A nanobody against a HigA family antidote protein

Our target was an addiction module antidote protein of the HigA family, from Pseudomonadota, possibly just one domain of it: MLMRAVHPGAVLKDELDELGITPTEFARQIDVPPNRISQIIAGKRAVTGDTALRFGHWFGTDPQFWLNLQSAYEIRVATKKAGHEIARLPVRAGAA

Our starting binder was this 112-residue nanobody: EVQLVESGGGLVQAGGSLRLSCVASGIISSSYAMAWYRQPPGNERDWVATILGSATSYADSVKGRFTVSRDNAKNTLYLQMNSLEPEDTATYYCWDGRRRIWGQGTLVTVSS

Structure prediction before any mutation:
């Protein structure tokens, strides 16, 4: 079964490849440094609010689409890294 | 000129399901985002779900209950709505991200 651990950068790369647009040209079109786009595509840089707005404008998506992909990815990665350890931590005590 | 026509809305009891369709009169492809929005009575239009390529994303209020999909061969976007609640009552709109156009909407009414 295919696991969905999709960084928004992977989604971005797939769409740019389909359109035949280079990351450098995309960066120019949305007025960001090309390094930001290459790092996002490589999964080394998160999509944040400013970036989500620029992607949303360019792709015609709600910017929340991109932020939700990012947040889901972060939880999945964190769960893989430390989920077992975190599960052994105490839960909030029943309080009144 | 491309147009979007939604269908599948209607009256349904809470807990029920509906599948909405949005037929585009032009070609759609995975390279272009398509989305569902909804406008509850007396409220602003809210984002529901988007599909771009194989990636999907949902508003928190519908996550786990709604599924967006598309059939590019039929130029159709779908929204499968399960476990419907009265607060899901709204006019549902299809959005084409390439052409930046809306459909006319289809009314969903969820009764308690």
């Amino acid at each position: 079964m295919l696991m969905r651990a999709v960084h928004p950068g992977a989604v971005l790369k797939d769409e740019l490849d389909e359109l035949g647009i280079t990351p450098t040209e995309f960066a120019r079109q949305i007025d960001v440094p090309p390094n930001r786009i290459s790092q996002i595509i490589a999964g080394k840089r998160a999509v944040t609010g400013d970036t989500a707005l620029r992607f949303g404008h360019w792709f015609g998506t709600d910017p929340q689409f991109w932020l939700n992909l990012q947040s889901a990815y972060e939880i999945r990665v964190a769960t893989k890294k430390a989920g077992h350890e975190i599960a052994r931590l105490p839960v909030r005590a029943g309080a009144a | 000129e491309v147009q979007l026509v939604e269908s599948g809305g209607g009256l349904v009891q809470a807990g029920g399901s509906l599948r909405l369709s949005c037929v585009a009169s032009g070609i759609i492809s995975s390279s272009y985002a398509m989305a569902w929005y909804r406008q509850p009575p007396g409220n602003e239009r809210d984002w529901v779900a988007t599909i771009l390529g194989s990636a999907t994303s949902y508003a928190d209020s519908v996550k786990g209950r709604f599924t967006v999909s598309r059939d590019n061969a039929k130029n159709t976007l779908y929204l499968q709505m399960n476990s419907l609640e009265p607060e899901d009552t709204a006019t549902y709109y299809c959005w084409d991200g390439r052409r930046r156009i809306w459909g006319q909407g289809t009314l969903v009414t969820v009764s308690s």

The site was mostly helical, with residues numbered sequentially along each chain rather than by an antibody scheme. The binder's CDR1 lay against target E18 and L19. CDR2 gathered around target F65, with binder L52 also reaching target E15, F59 and W66, while the binder's framework residue W47 rested on target D62, Q64 and F65. CDR3 hydrogen-bonded to the target's backbone at H57, W58 and G60.

Every structure here was predicted, and every effect came from comparing computed interfaces, with nothing measured. At each step, a variant was compared with the baseline, the best design up to then.

Step 1. G97→Q, compared with the baseline, was predicted to reduce affinity for the target sharply. This CDR3 glycine had only grazed target F59 and G60, and the variant could not be placed on the target with confidence. Glycine takes little room and allows unusual backbone angles, and the loop may have needed either property. The starting design remained the baseline.

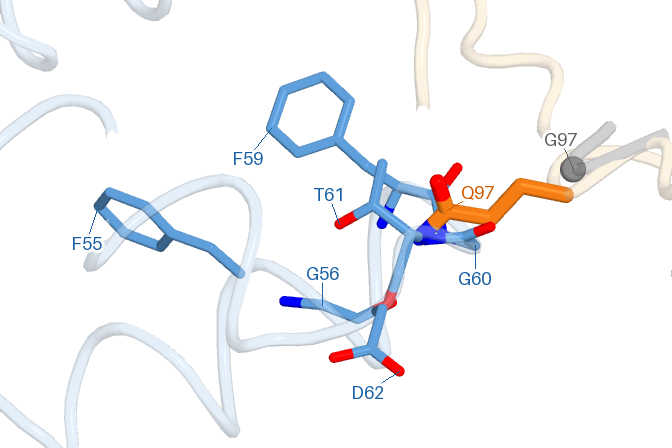
G97→Q laid onto the earlier design's pose near target F59 and G60, with the old side chain gray, the new one orange and target residues blue. Only one of the repeated predictions is pictured each time, with dashes for its possible hydrogen bonds; the text goes by what most predictions agree on, which may be fewer bonds.

Step 2. Introduced into the binder, A55→K gave a predicted affinity that was severely compromised. The CDR2 alanine had rested against target V11 and F65, whereas the lysine variant had no reliable binding pose. A long, charged side chain probably suited that nonpolar surface poorly, and the alanine stayed.

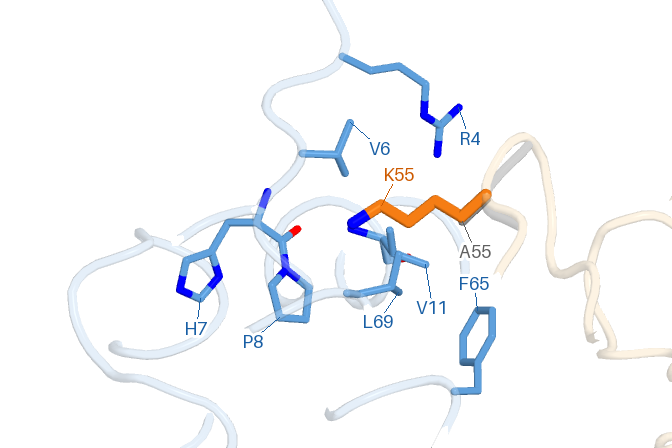
A55→K overlaid on the earlier design's pose, near target V11, F65 and L69.

Step 3. In the R100→N variant, predicted recognition of the target was far poorer. The CDR3 arginine had hydrogen-bonded to the backbone of target H57 and W58 and leaned on G60. With asparagine, no dependable pose emerged. Asparagine can donate hydrogen bonds too, but it is neutral and much shorter, so it may have been unable to reach.

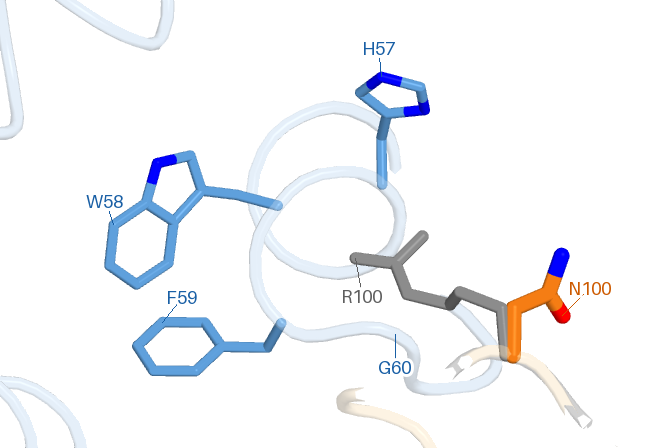
R100→N superimposed on the earlier design's pose, beside target H57, W58 and G60.

Step 4. Modelled engagement of the target by the R100→K variant waned dramatically. Lysine kept the positive charge and much of the length, yet its pose was also uncertain. Charge alone was apparently not enough. Arginine ends in a flat guanidinium group that can donate hydrogen bonds to several carbonyls at once, an arrangement that lysine's amine imitates poorly.

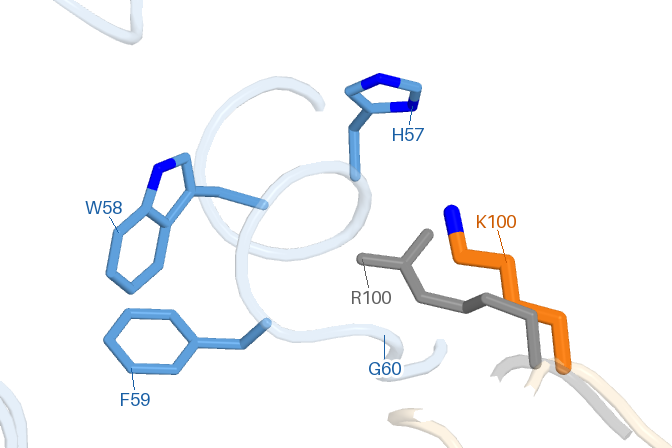
R100→K with target H57, W58, F59 and G60.

Step 5. Should the binder carry R100→Q, the prediction ran, its affinity for the target would fall steeply. Glutamine offered more reach than asparagine, but again no trustworthy complex took the place of the arginine's backbone contacts. Together, these substitutions suggested a need for arginine's particular combination of length, charge and shape. R100 stayed.

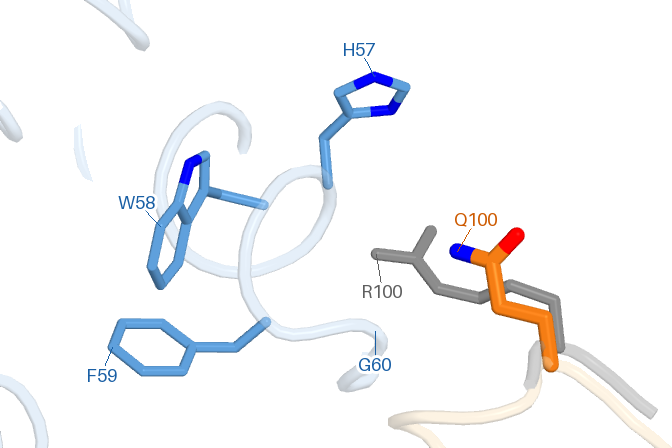
R100→Q next to target residues H57 through G60.

Step 6. With S57→A in place, the target was predicted to be engaged better than by the baseline. In CDR2, the serine had touched target F65. Alanine kept that contact and added target L69, while binder W47 picked up target N68. Removing a hydroxyl from between nonpolar side chains plausibly made the surface cheaper to bury. This variant became the baseline.

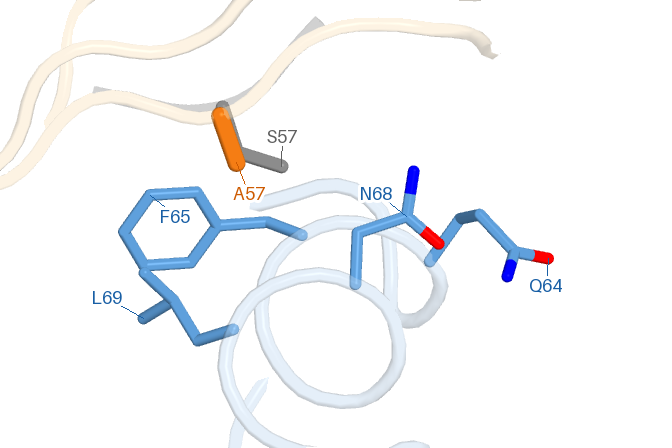
S57→A among target Q64, F65, N68 and L69.

Step 7. L52→R together with R100→N was predicted to reduce affinity greatly relative to that baseline. The CDR2 leucine had nestled against target E15, F59, F65 and W66, and the double variant found no convincing pose. A charge might well sit badly among those aromatic rings. However, R100→N had already been very damaging alone, so the effect of L52→R could not be separated out. Neither change was kept.

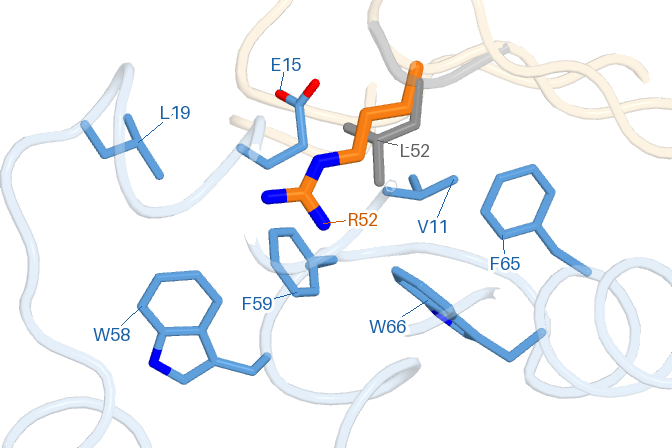
L52→R laid onto the earlier design's pose, near target E15, F59, F65 and W66.

Step 8. Introduced together, A55→V and R100→K gave a computed affinity that was badly compromised. In the baseline, binder A55 touched target V11 and binder R100 held the target backbone, but the variant's placement was unreliable. Because the lysine had produced a similar result by itself, we learned little about valine at position 55. The baseline stood.

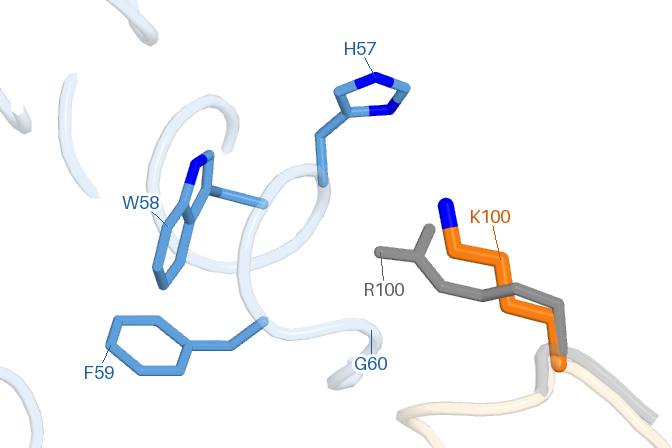
The R100→K change of this pair, beside target H57, W58 and G60.

Step 9. In the variant carrying S30→R and S31→T, predicted recognition of the target was better. Both CDR1 serines had hydrogen-bonded to target E18, and binder S31 had also touched target L19. Those hydrogen bonds gave way to a different arrangement: R30 formed a salt bridge with target E15 and lay along E18, while T31 packed against E18 and L19. A positive charge made sense on this acidic helix, as did an extra methyl near a leucine, though this step could not divide the credit. Both changes were carried forward.

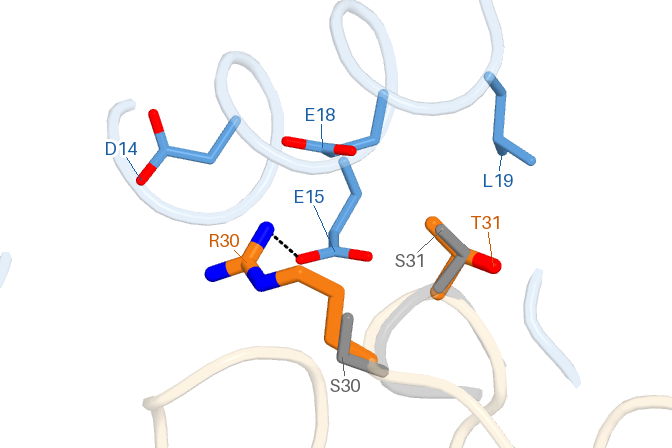
S30→R and S31→T facing target D14, E15, E18 and L19.

Step 10. Modelled engagement of the target by the S29→T variant intensified. Neither serine nor threonine at this CDR1 position made a steady contact with the target, so the contacts did not explain the gain. The branched side chain may have influenced the loop's shape, but that was only a guess. T29 joined the baseline.

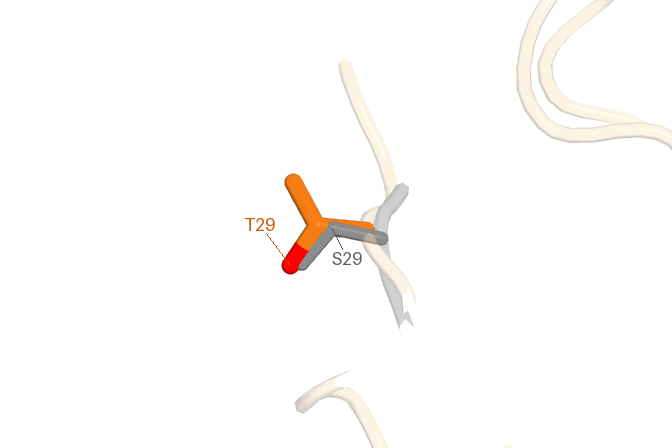
S29→T, with no target residue near enough to be drawn.

Step 11. Were the binder to carry A57→M and R98→I, its predicted affinity for the target would fall a long way. Methionine retained target F65 and L69 and added N68, while binder A55 traded target L69 for F65. In CDR3, the isoleucine lost the arginine's faint touch on target F59. Crowding at position 57 could have been responsible, as could the loss of R98, and both changes were dropped.

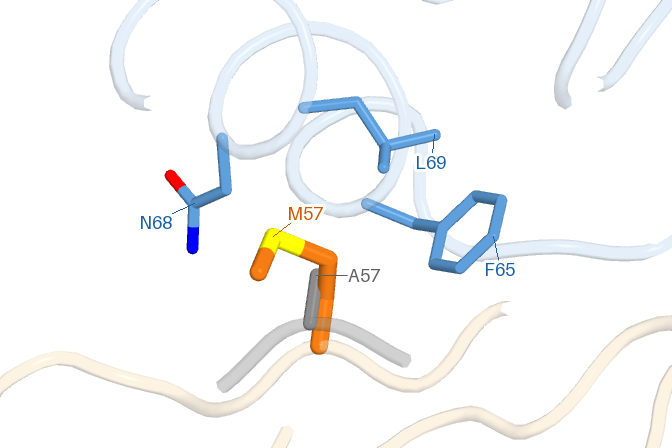
The A57→M change of this pair, against target F65, N68 and L69.

Step 12. With R30→S in place, the target was predicted to be engaged worse than by the baseline. The salt bridge to target E15 and the packing on E18 dwindled to a brush with E15, and binder A55 lost target L69. Since binder T29 and T31 were still present, this reversal showed that the arginine made a contribution of its own. It was retained.

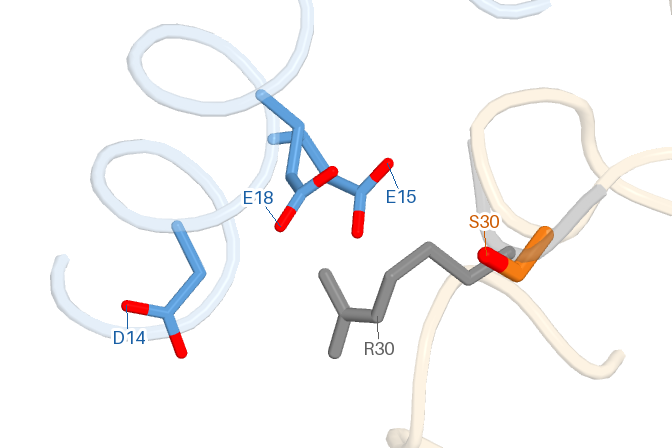
R30→S beside target D14, E15 and E18.

Step 13. R30→G, compared with the baseline, was predicted to reduce affinity for the target. Glycine scarcely reached target E15, and binder A55 again lost target L69. Elsewhere, binder A33 came to rest on target T61 and binder Y37 hydrogen-bonded to target D62. These new contacts apparently did not make up for the losses, and the baseline was unchanged.

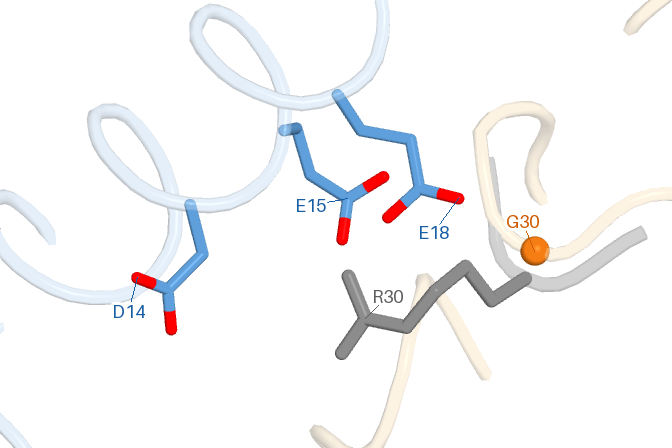
R30→G near target D14, E15 and E18.

Step 14. Introduced into the binder, A57→S gave a predicted affinity that was compromised. The restored serine still touched target F65 but no longer reached L69. This was step 6 run backwards, and it showed that the preference for alanine had survived the changes in CDR1. We stayed with alanine.

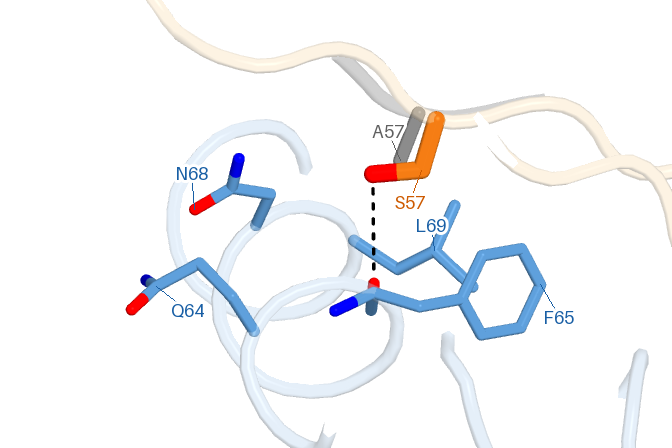
A57→S with target Q64, F65, N68 and L69.

Step 15. In the variant combining G53→V and G97→R, predicted recognition of the target was much poorer. Binder G53, in CDR2, had skimmed target E15, and binder G97 had skimmed target F59 and G60. With both replaced, the binder had no well-supported pose. The result agreed with step 1 in suggesting that position 97 needed glycine, but it left position 53 unresolved. Both glycines stayed.

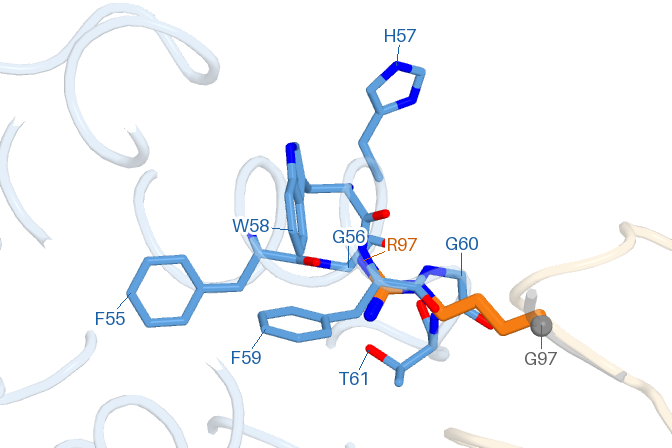
G97→R overlaid on the earlier design's pose, near target W58, F59 and G60.

Step 16. Computed engagement of the target by the R30→F variant waned. Phenylalanine made only glancing contact with target E15 and E18, and binder A55 once more lost target L69. A large, uncharged side chain had thus fallen short just as the small ones had, which pointed to the salt bridge as arginine's likely advantage. R30 remained.

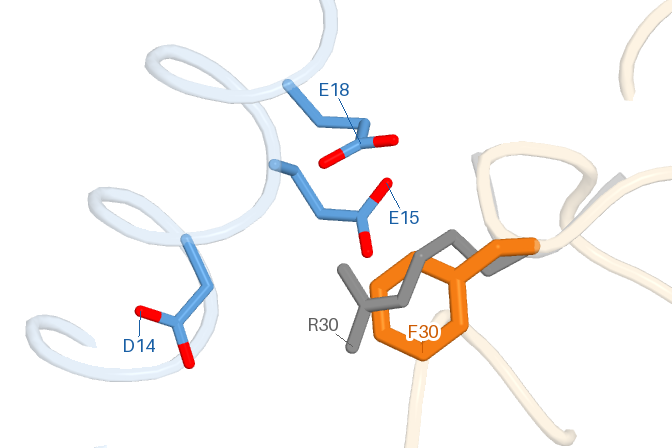
R30→F facing target D14, E15 and E18.

Step 17. Should the binder carry A57→V, its affinity for the target was expected to fall. Valine kept target F65 and L69 and added N68, but binder A55 lost its hold on L69, much as in the methionine variant. The extra bulk may have nudged CDR2 out of its best fit. The change was not kept.

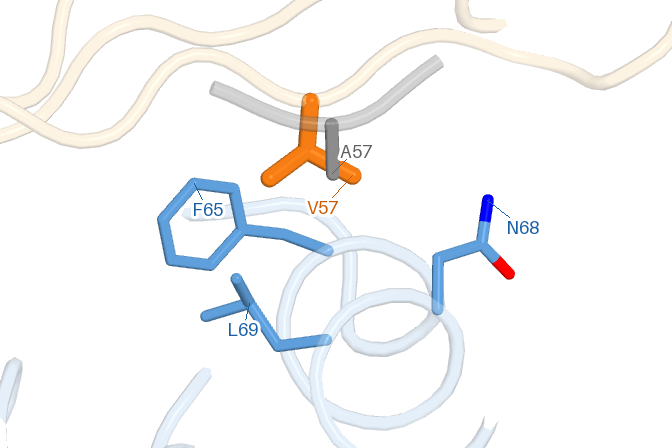
A57→V against target F65, N68 and L69.

The best design overall was the one from step 10, carrying S29→T, S30→R, S31→T and S57→A. Its modelled interface was confident, and it was predicted to bind far better than the starting nanobody.

Its sequence was: EVQLVESGGGLVQAGGSLRLSCVASGIITRTYAMAWYRQPPGNERDWVATILGSATAYADSVKGRFTVSRDNAKNTLYLQMNSLEPEDTATYYCWDGRRRIWGQGTLVTVSS

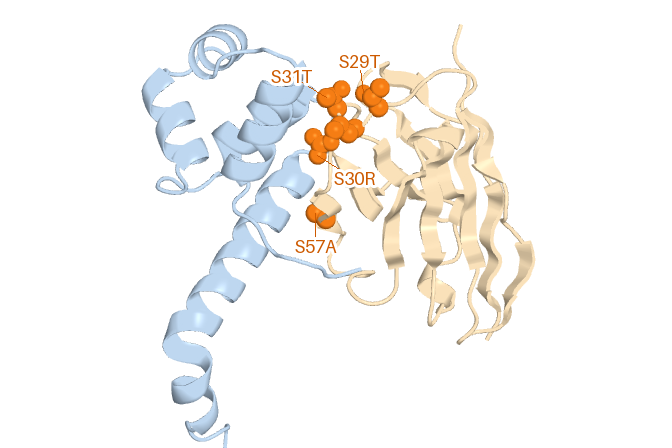
The whole final complex, with the target pale blue, the binder pale orange and the side chains that differ from the start as orange spheres.

So what did this target want from a binder? Around target F65, the predictions favored a close, largely nonpolar fit. Binder W47, T50, L52 and A57 covered that ring, A55 met target V11 and L69, and the backbone of binder Y58 hydrogen-bonded to target N68. Position 57 did best with alanine, small and without a hydroxyl. Positions 47, 50, 52 and 58 were never varied alone, so their roles rested on the modelled contacts.

On either side of that core, the predictions favored an arginine. Binder R30 paired with target E15, with T31 alongside on target E18 and L19. Binder R100 held the backbone of target H57 and W58, next to the hydrogen bond from binder W95 to target G60. Threonine was also preferred at binder position 29, for reasons the contacts did not reveal.

The predictions argued most strongly against replacing binder R100, even with lysine, putting lysine at position 55, or giving position 97 a long side chain. They also discouraged removing the charge at position 30 or enlarging the alanine at 57, where touching more of the target did not bring better predicted binding.